# Fitting a minibinder to a cyclic nucleotide-binding domain-containing protein

A cysteine lies among several phenylalanines on a largely helical patch of the target, a cyclic nucleotide-binding domain-containing protein from Eubacteriales. Facing it are the first and third helices of a 68-residue minibinder.

Target sequence: MLKLHHDDSLRYYIENYKINNMFDVNLNSHMELHCFNTNELIVLKNTTPNYLYFLVEGTAIKLENSFDTNNILKPSINNLNIIGSLEMFTQNKFEYSLRALDECIFIGIPISIIKDVAFKDPTFLSYFCKSFANFIYNNNLEISFFKKEKDAI

Starting binder: MTKEEIFRYVFDFALENAEKYSDEEGRELITEYLDERGATEENREYAYFFLDVAFHFIREARGRRRFR

Structure prediction before any mutation:
């Protein structure tokens, strides 16, 4: 992992990908750029996330994921590729590994910071609540995927 | 009604009420709103689903557990 001169490069990616639109709080001082070389593993199956990652450069591939069509990840302004959010909210480990197909750059925010600050942020909650609800609804999944305690009546 | 309108109402409702009401009480309360808006059956299915997700999501984020 290489750190860039993050004042200029980090600001560029935050602005270009409108990362601050998902937060009311200012988290810029906690954001980092993480660079991964071609073929580096970015996340490992059966681990918990340390960072919430936003893909801003390069192409990555999910390994040992389902056979769905969304294993190749590329930077997208309109549909951010965010890694670690599902695992953070469900308290599950990654069910896939993620590998860089070429040089990748992620904006990373430590999960501890997200839990301390962003979980209290209504804009952040709204973004992910909408995203996960639509995912569950559109794939005919059961809500129990996100509920841990519903059946403990 | 659009899915965006339903989402905005339900999420705002859940932010205020996830810790005050049970899942069933919440469903009854948003039904009054849906009735006023002339919601279709599809609208209602989406709204109730979204309420369940939003209640769970907000309760988990706030570190509280709600049981009845």
């Amino acid at each position: 992992m290489l750190k860039l001169h993050h004042d200029d490069s980090l600001r560029y990616y935050i602005e270009n990908y409108k990362i601050n639109n998902m937060f009311d709080v200012n988290l810029n001082s906690h954001m980092e750029l993480h660079c991964f070389n071609t073929n580096e593993l970015i996340v490992l199956k059966n681990t918990t996330p340390n960072y919430l990652y936003f893909l801003v450069e390069g192409t990555a591939i999910k390994l040992e994921n389902s056979f769905d069509t969304n294993n190749i990840l590329k930077p997208s302004i309109n549909n951010l590729n965010i890694i670690g959010s599902l695992e953070m909210f469900t308290q599950n480990k990654f069910e896939y590994s993620l590998r860089a197909l070429d040089e990748c750059i992620f904006i990373g925010i430590p999960i501890s910071i997200i839990k301390d600050v962003a979980f209290k942020d209504p804009t952040f909650l709204s973004y992910f609540c909408k995203s996960f609800a639509n995912f569950i609804y559109n794939n005919n999944l059961e809500i129990s995927f996100f509920k841990k305690e519903k059946d403990a009546i | 009604m659009t899915k965006e309108e339903i989402f905005r109402y339900v999420f705002d409702f859940a932010l205020e009420n996830a810790e005050k009401y049970s899942d069933e009480e919440g469903r009854e309360l948003i039904t009054e709103y849906l009735d006023e808006r002339g919601a279709t059956e599809e609208n209602r299915e989406y709204a109730y689903f979204f309420l369940d997700v939003a209640f769970h999501f907000i309760r988990e984020a706030r570190g509280r557990r709600r049981f009845r």

All structures and binding outcomes here are computer predictions, with nothing measured experimentally. Each mutant is built on the baseline, the best design up to that point, and compared with it. Residues cited with numbers up to 68 are the binder's, and all higher numbers are the target's.

## Proline in place of Arg65

The binder's Arg65 sits in a loop and makes no lasting contact with the target. Does predicted binding survive proline here intact?

Yes, and it improves. Pro65 makes no lasting contact either, and the binder's Phe50 loses its contact with the target's Lys130, so the contacts do not explain the gain. Proline may help by stiffening the loop. It joins the baseline.

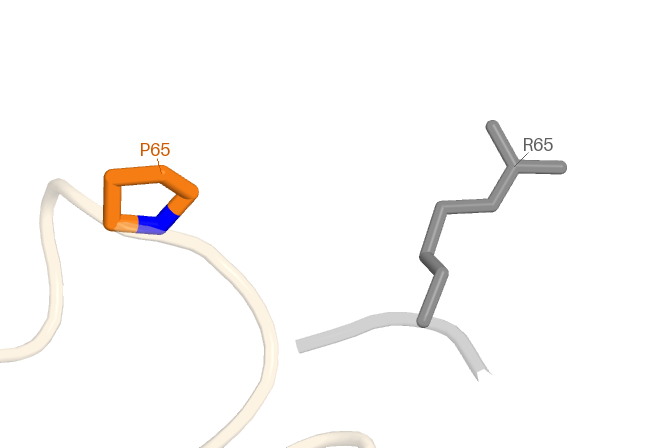
Proline (orange) in place of Arg65 (gray), with the old binder laid onto the new pose and no target residue (otherwise blue) near enough to draw. Dashes in these pictures mark polar contacts in a single prediction; only those that persist from model to model count as bonds in the text.

## Leucine in place of Lys3, valine in place of Ala54

Lys3, in the first helix, grazes the target's Tyr137, while Ala54, in the third, grazes Cys129. With leucine and valine there, would the modelled complex be more or less stable?

Less stable, and the baseline stands. The mutant has no reliable placement on the target. Valine may crowd Cys129, but either mutation could be responsible.

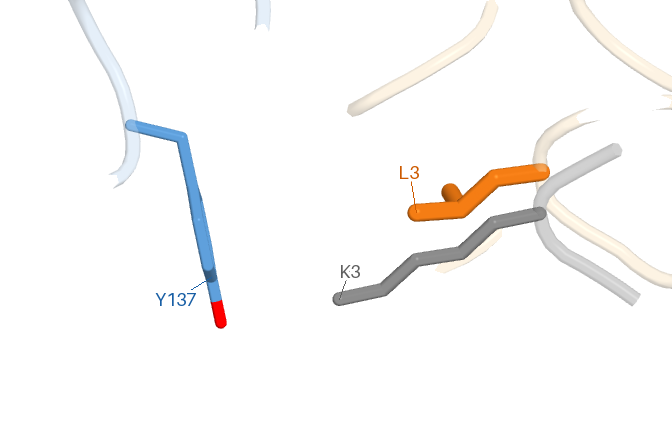
Leucine in place of Lys3, beside the target's Tyr137.

## Methionine in place of Val53

Val53, in the third helix, rests against the target's Ala133 and Ile143. Would you expect methionine to loosen the binder's hold?

No, it tightens the predicted hold. Met53 keeps both contacts and adds Phe132, Ile136 and Phe146, while the binder's Leu15 meets Pro122. The longer, flexible side chain probably covers more of this nonpolar surface. Met53 is carried forward.

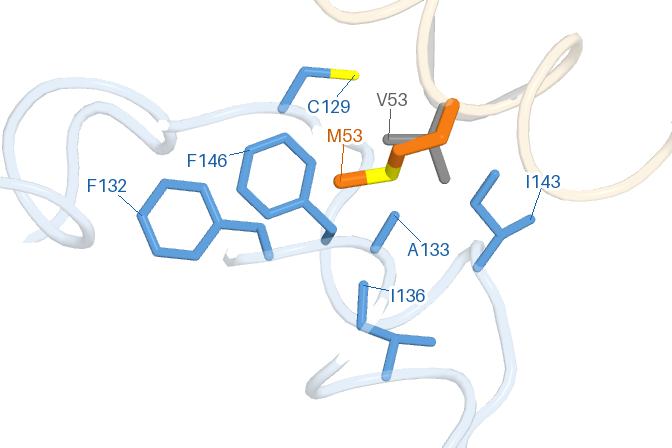
Methionine in place of Val53, among the target's Phe132, Ala133, Ile136, Ile143 and Phe146.

## Tyrosine in place of Phe49, aspartate in place of Ala61

On the third helix, Phe49 lies against the target's Ala133, Ile136, Tyr137 and Ile143, and Ala61 against Phe119 and Leu125. Do tyrosine and aspartate help predicted binding, hurt it, or leave it alone?

They hurt it badly, and neither is kept. No convincing bound arrangement emerges. Both add polar groups at nonpolar contacts, and burying aspartate's charge is plausibly the greater cost, though the pair cannot show that.

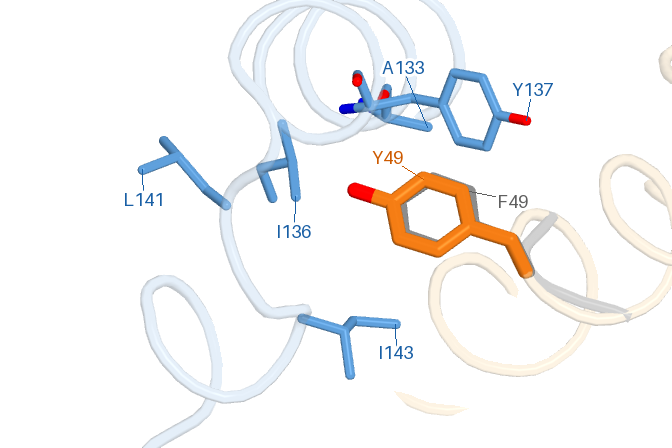
Tyrosine in place of Phe49, laid onto the earlier pose near the target's Ala133, Ile136, Tyr137 and Ile143.

## Tryptophan in place of Phe57

Phe57 reaches from the third helix into a pocket formed by the target's Phe89, Phe128, Cys129, Phe132 and Phe146. How does the tryptophan mutant stack up against the baseline on predicted binding?

Far behind it, so Phe57 stays. The binder can no longer be positioned with confidence. Tryptophan is also aromatic, but its double ring is probably too bulky for the pocket.

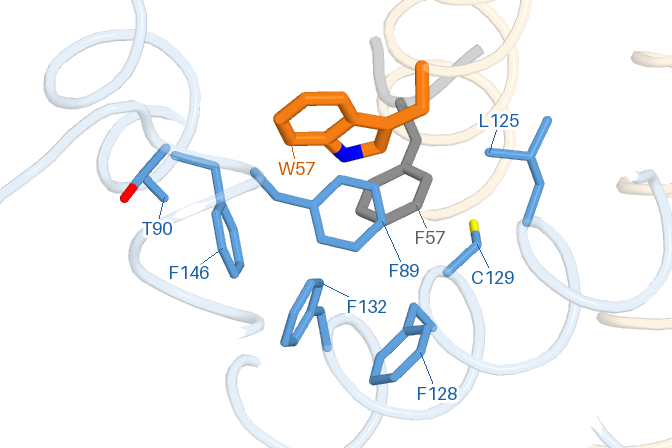
Tryptophan in place of Phe57, amid the target's Phe89, Phe128, Cys129, Phe132 and Phe146.

## Lysine in place of Ala61

The methyl group of Ala61 sits against the target's Phe119 and Leu125. Does predicted binding survive lysine here intact?

No, it weakens sharply, and alanine is retained. The bound geometry becomes uncertain. A long, charged side chain seems ill suited to this close, oily contact, a reading that also fits the mutant containing aspartate here.

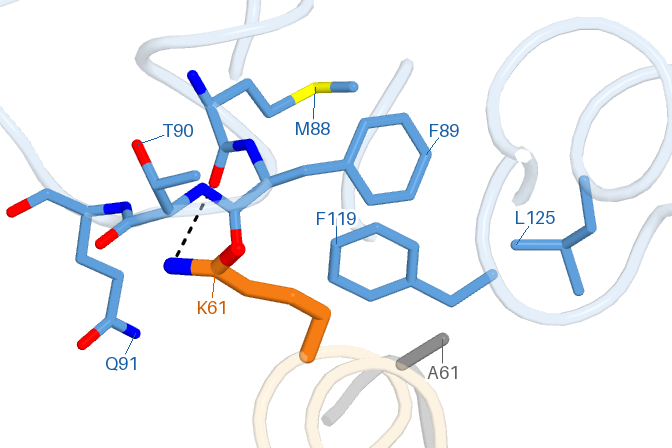
Lysine in place of Ala61, near the target's Phe89, Phe119 and Leu125.

## Lysine in place of Phe11, tyrosine in place of Phe57

Phe11, in the first helix, covers the target's Leu125, Ser126 and Cys129, and Phe57 occupies the aromatic pocket. If lysine and tyrosine went in, would the modelled complex be more or less stable?

Much less stable, so both are dropped. There is no dependable structure to inspect. Lysine may bring charge onto a nonpolar patch, and tyrosine may bury an unpartnered hydroxyl, but their effects cannot be separated.

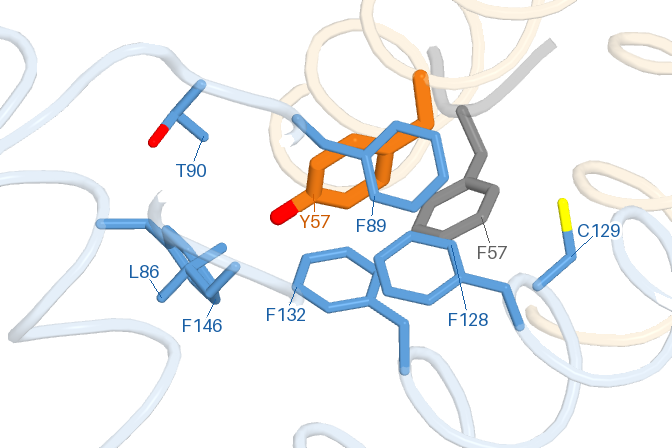
Tyrosine in place of Phe57, with the target's Leu86, Phe89, Phe128, Cys129 and Phe132.

## Glycine in place of Glu4

Glu4, early in the first helix, forms a salt bridge with the target's Lys130. Would you expect glycine to loosen the binder's hold?

Yes, the predicted hold loosens greatly, and Glu4 stays. The mutant finds no well-defined position. Glycine cannot form the salt bridge and also tends to destabilize helices, so either effect could contribute.

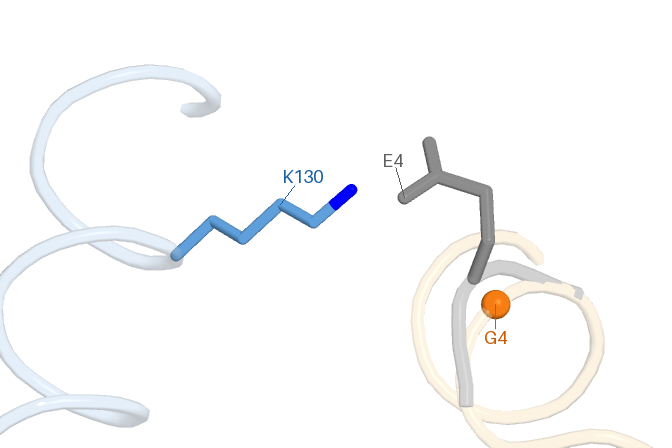
Glycine in place of Glu4, opposite the target's Lys130.

## Glutamate in place of Phe7, valine in place of Glu60

Phe7, in the first helix, leans on the target's Ser126, Cys129 and Lys130. Glu60, in the third, only brushes Gln91. How would you rate glutamate and valine here: helpful, harmful or neutral?

Very helpful to predicted binding, and both enter the baseline. The binder shifts, with Glu7 lying against Lys130 and hydrogen bonding to Asn134, and Val60 meeting Phe89 and Gln91. The binder's Phe50 gains contact with Cys129 and Lys130, its His56 hydrogen bonds to the backbone of Phe89, and the Glu4 salt bridge is lost.

Glutamate plausibly suits its polar neighbours, and valine the ring of Phe89, but neither can be credited alone.

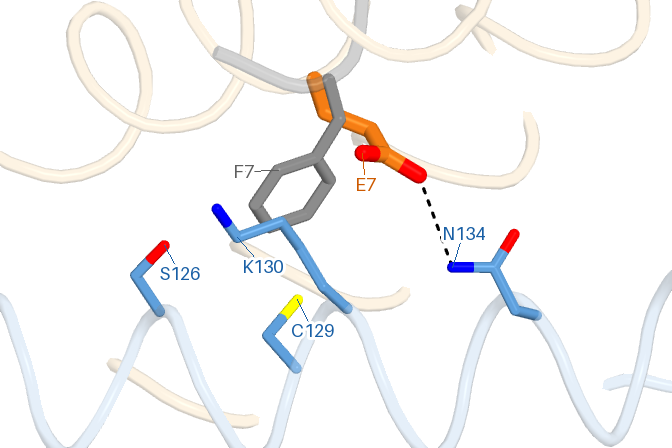
Glutamate in place of Phe7, with the target's Ser126, Cys129, Lys130 and Asn134.

## Phenylalanine in place of Tyr46, alanine in place of Val60

Tyr46, in the third helix, hydrogen bonds to the target's Asn134 and touches Tyr137. Val60 contacts Phe89 and Gln91. How does a mutant with phenylalanine and alanine compare on predicted binding?

It falls behind the baseline and is set aside. Phe46 still touches Tyr137 but lacks the hydrogen bond, Ala60 has no persistent contact, and His56 loses its bond to Phe89. Trimming either side chain could account for the decline.

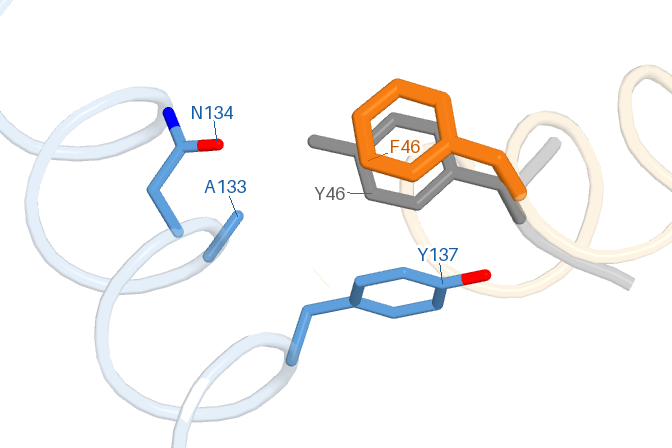
Phenylalanine in place of Tyr46, near the target's Ala133, Asn134 and Tyr137.

## Isoleucine in place of Phe49

Phe49 spans the target's Ala133, Ile136, Tyr137 and Ile143. Does predicted binding survive isoleucine here intact?

Yes, essentially intact, though without a gain the baseline keeps Phe49. Ile49 retains all those partners except Ile143. Among other adjustments, the binder's Lys3 hydrogen bonds to Asn134 and its Leu15 leaves Pro122. A nonpolar side chain appears sufficient here, even without a ring.

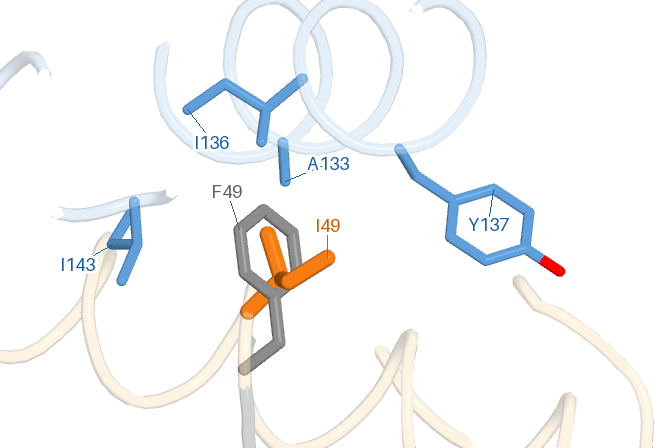
Isoleucine in place of Phe49, with the target's Ala133, Ile136, Tyr137 and Ile143.

## Arginine in place of Glu42, leucine in place of Phe57

Glu42, in the third helix, skims the target's Tyr137, while Phe57 sits in the aromatic pocket. Would arginine and leucine make the modelled complex more or less stable?

About equally stable, so the baseline is unchanged. Arg42 remains peripheral, and Leu57 reaches the same five target residues as phenylalanine. Nearby, Met53 trades Ile136 for Cys129. The pocket seems not to require an aromatic occupant.

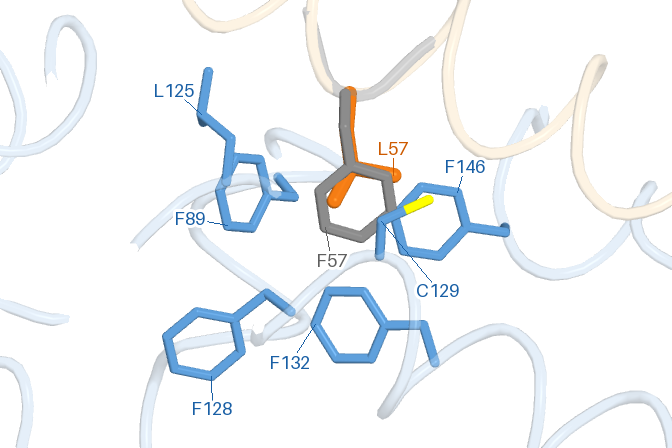
Leucine in place of Phe57, among the target's Phe89, Phe128, Cys129, Phe132 and Phe146.

## Valine in place of both Met53 and Phe57

Met53 contacts the target's Phe132, Ala133, Ile136, Ile143 and Phe146. One helical turn away, Phe57 shares Phe132 and Phe146 with it. Would you expect two valines to loosen the hold?

No, they tighten the predicted hold, and this mutant becomes the baseline. Val53 touches only Cys129, while Val57 meets Phe89, Leu125, Cys129, Phe132 and Phe146. The binder's Phe11 gains Pro122, and its Tyr46 lets go of Asn134 and Tyr137.

Methionine outranks valine at position 53 when Phe57 is present, so the two positions may be coupled, with smaller side chains letting the helix settle closer. Alternatively, a gain from Val57 may outweigh a loss at 53.

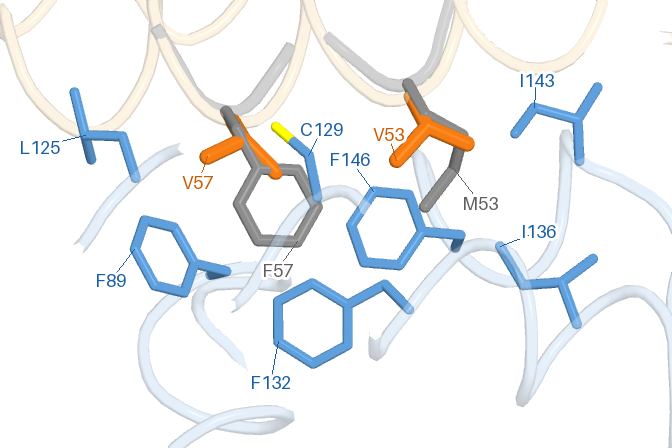
Valine in place of Met53 and Phe57, with the target's Phe89, Leu125, Cys129, Phe132 and Phe146.

## Phenylalanine in place of Val53, tyrosine in place of Val60

Val53 rests on the target's Cys129, and Val60 on Phe89 and Gln91. Do these two aromatic replacements help, hurt or make no difference?

They hurt predicted binding, and the valines stay. Phe53 spreads across Phe132, Ala133, Ile136, Ile143, Phe145 and Phe146. Tyr60 adds Phe119 and a hydrogen bond to the backbone of Met88. Yet Val57 loses Phe132 and Phe11 loses Pro122, suggesting that the added bulk disturbs the fit elsewhere.

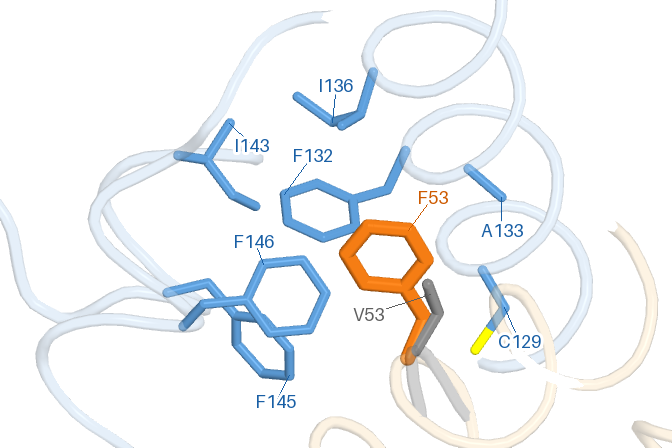
Phenylalanine in place of Val53, near the target's Phe132, Ile136, Ile143, Phe145 and Phe146.

## Asparagine in place of Asp23, leucine in place of Pro65

Asp23, in the second helix, forms a salt bridge with the target's Lys147, and Pro65 just reaches Gln91 from its loop. Where does a mutant with asparagine and leucine stand on predicted binding?

Roughly level with the baseline, which is retained. Asn23 only grazes Lys147, and Leu65 only grazes Gln91. The salt bridge seems to contribute little, unless the loop mutation offsets its loss.

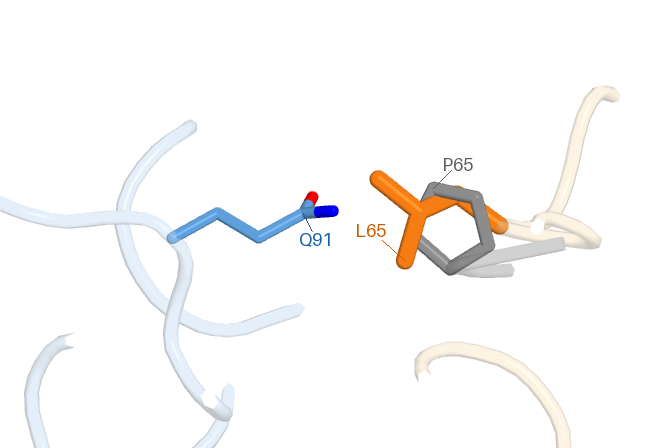
Leucine in place of Pro65, beside the target's Gln91.

## Glutamine in place of Ile58, leucine in place of Val60

Ile58, in the third helix, makes marginal contact with the target's Leu125, while Val60 sits against Phe89 and Gln91. Does predicted binding survive glutamine and leucine intact?

No, it weakens greatly, and neither is adopted. Gln58 stays marginal, Leu60 adds Phe119, and Val57 loses Phe132. These modest changes hardly explain so large a drop. Glutamine might disrupt the binder's own packing, or leucine might be too long.

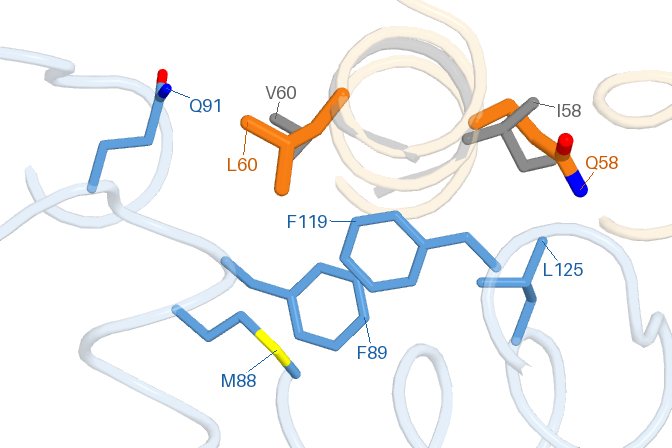
Glutamine in place of Ile58 and leucine in place of Val60, with the target's Phe89, Gln91, Phe119 and Leu125.

## Aspartate in place of Glu41, glutamine in place of Asn43

Glu41 and Asn43 lie in the third helix, neither in sustained contact with the target. With aspartate and glutamine, would the modelled complex be more or less stable?

About equally stable, and the baseline stands. The new side chains also stay clear of the target and preserve the old chemistry, which probably explains the indifference.

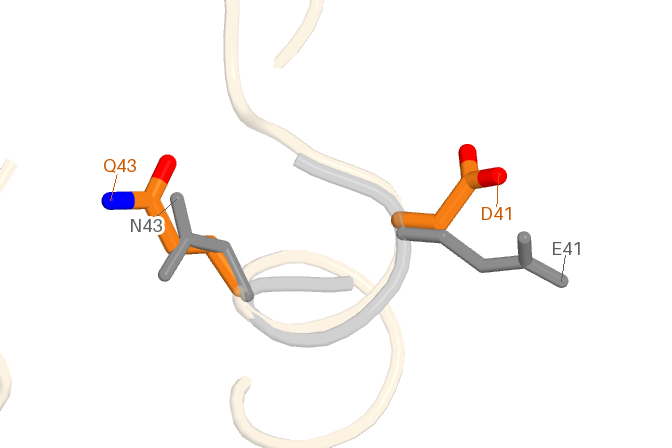
Aspartate in place of Glu41 and glutamine in place of Asn43, with no target residue close enough to draw.

## What the target wants from a binder

The best-ranked design is: MTKEEIERYVFDFALENAEKYSDEEGRELITEYLDERGATEENREYAYFFLDVAFHVIRVARGRPRFR

It has glutamate in place of Phe7, valine in place of Phe57 and Glu60, and proline in place of Arg65, with position 53 back at valine. Its predicted binding is far better than the starting binder's, and its interface is modelled with confidence.

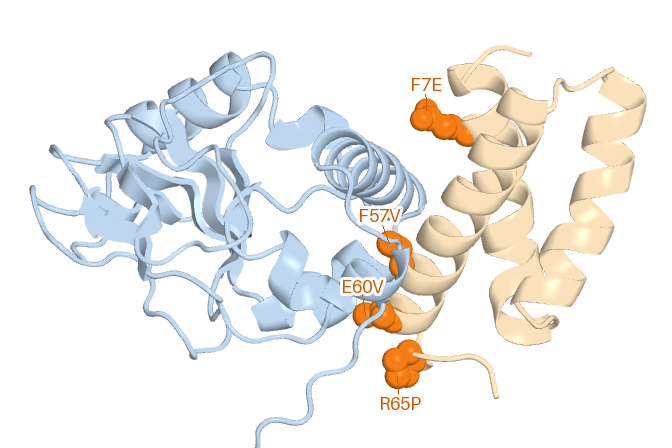
The whole final complex, with the target pale blue, the binder pale orange and side chains that differ from the start as orange spheres.

The predictions favor a nonpolar face around the target's Cys129, supplied by the binder's Phe11, Phe50, Val53 and Val57. Compact side chains at 53 and 57 do well together, and position 49 accepts phenylalanine or isoleucine. Toward the target's Phe89 and Phe119, the favored residues are alanine at 61 and valine at 60, although every mutation at 60 comes paired with another.

Polar contacts border this face: Lys3 with the target's Asn134, His56 with the backbone of Phe89, and an apparently dispensable bridge from Asp23 to Lys147. Glutamate at 7 is favored jointly with Val60, though it is not among the final design's steady contacts.

The predictions argue against tryptophan at 57, lysine at 61 and glycine at 4, each tested alone before the binder shifts. Paired mutations also cast doubt on lysine at 11, tyrosine at 57, glutamine at 58, aspartate at 61 and aromatic rings at both 53 and 60. Overall, they favor side chains that fit together over those that simply touch more of the target.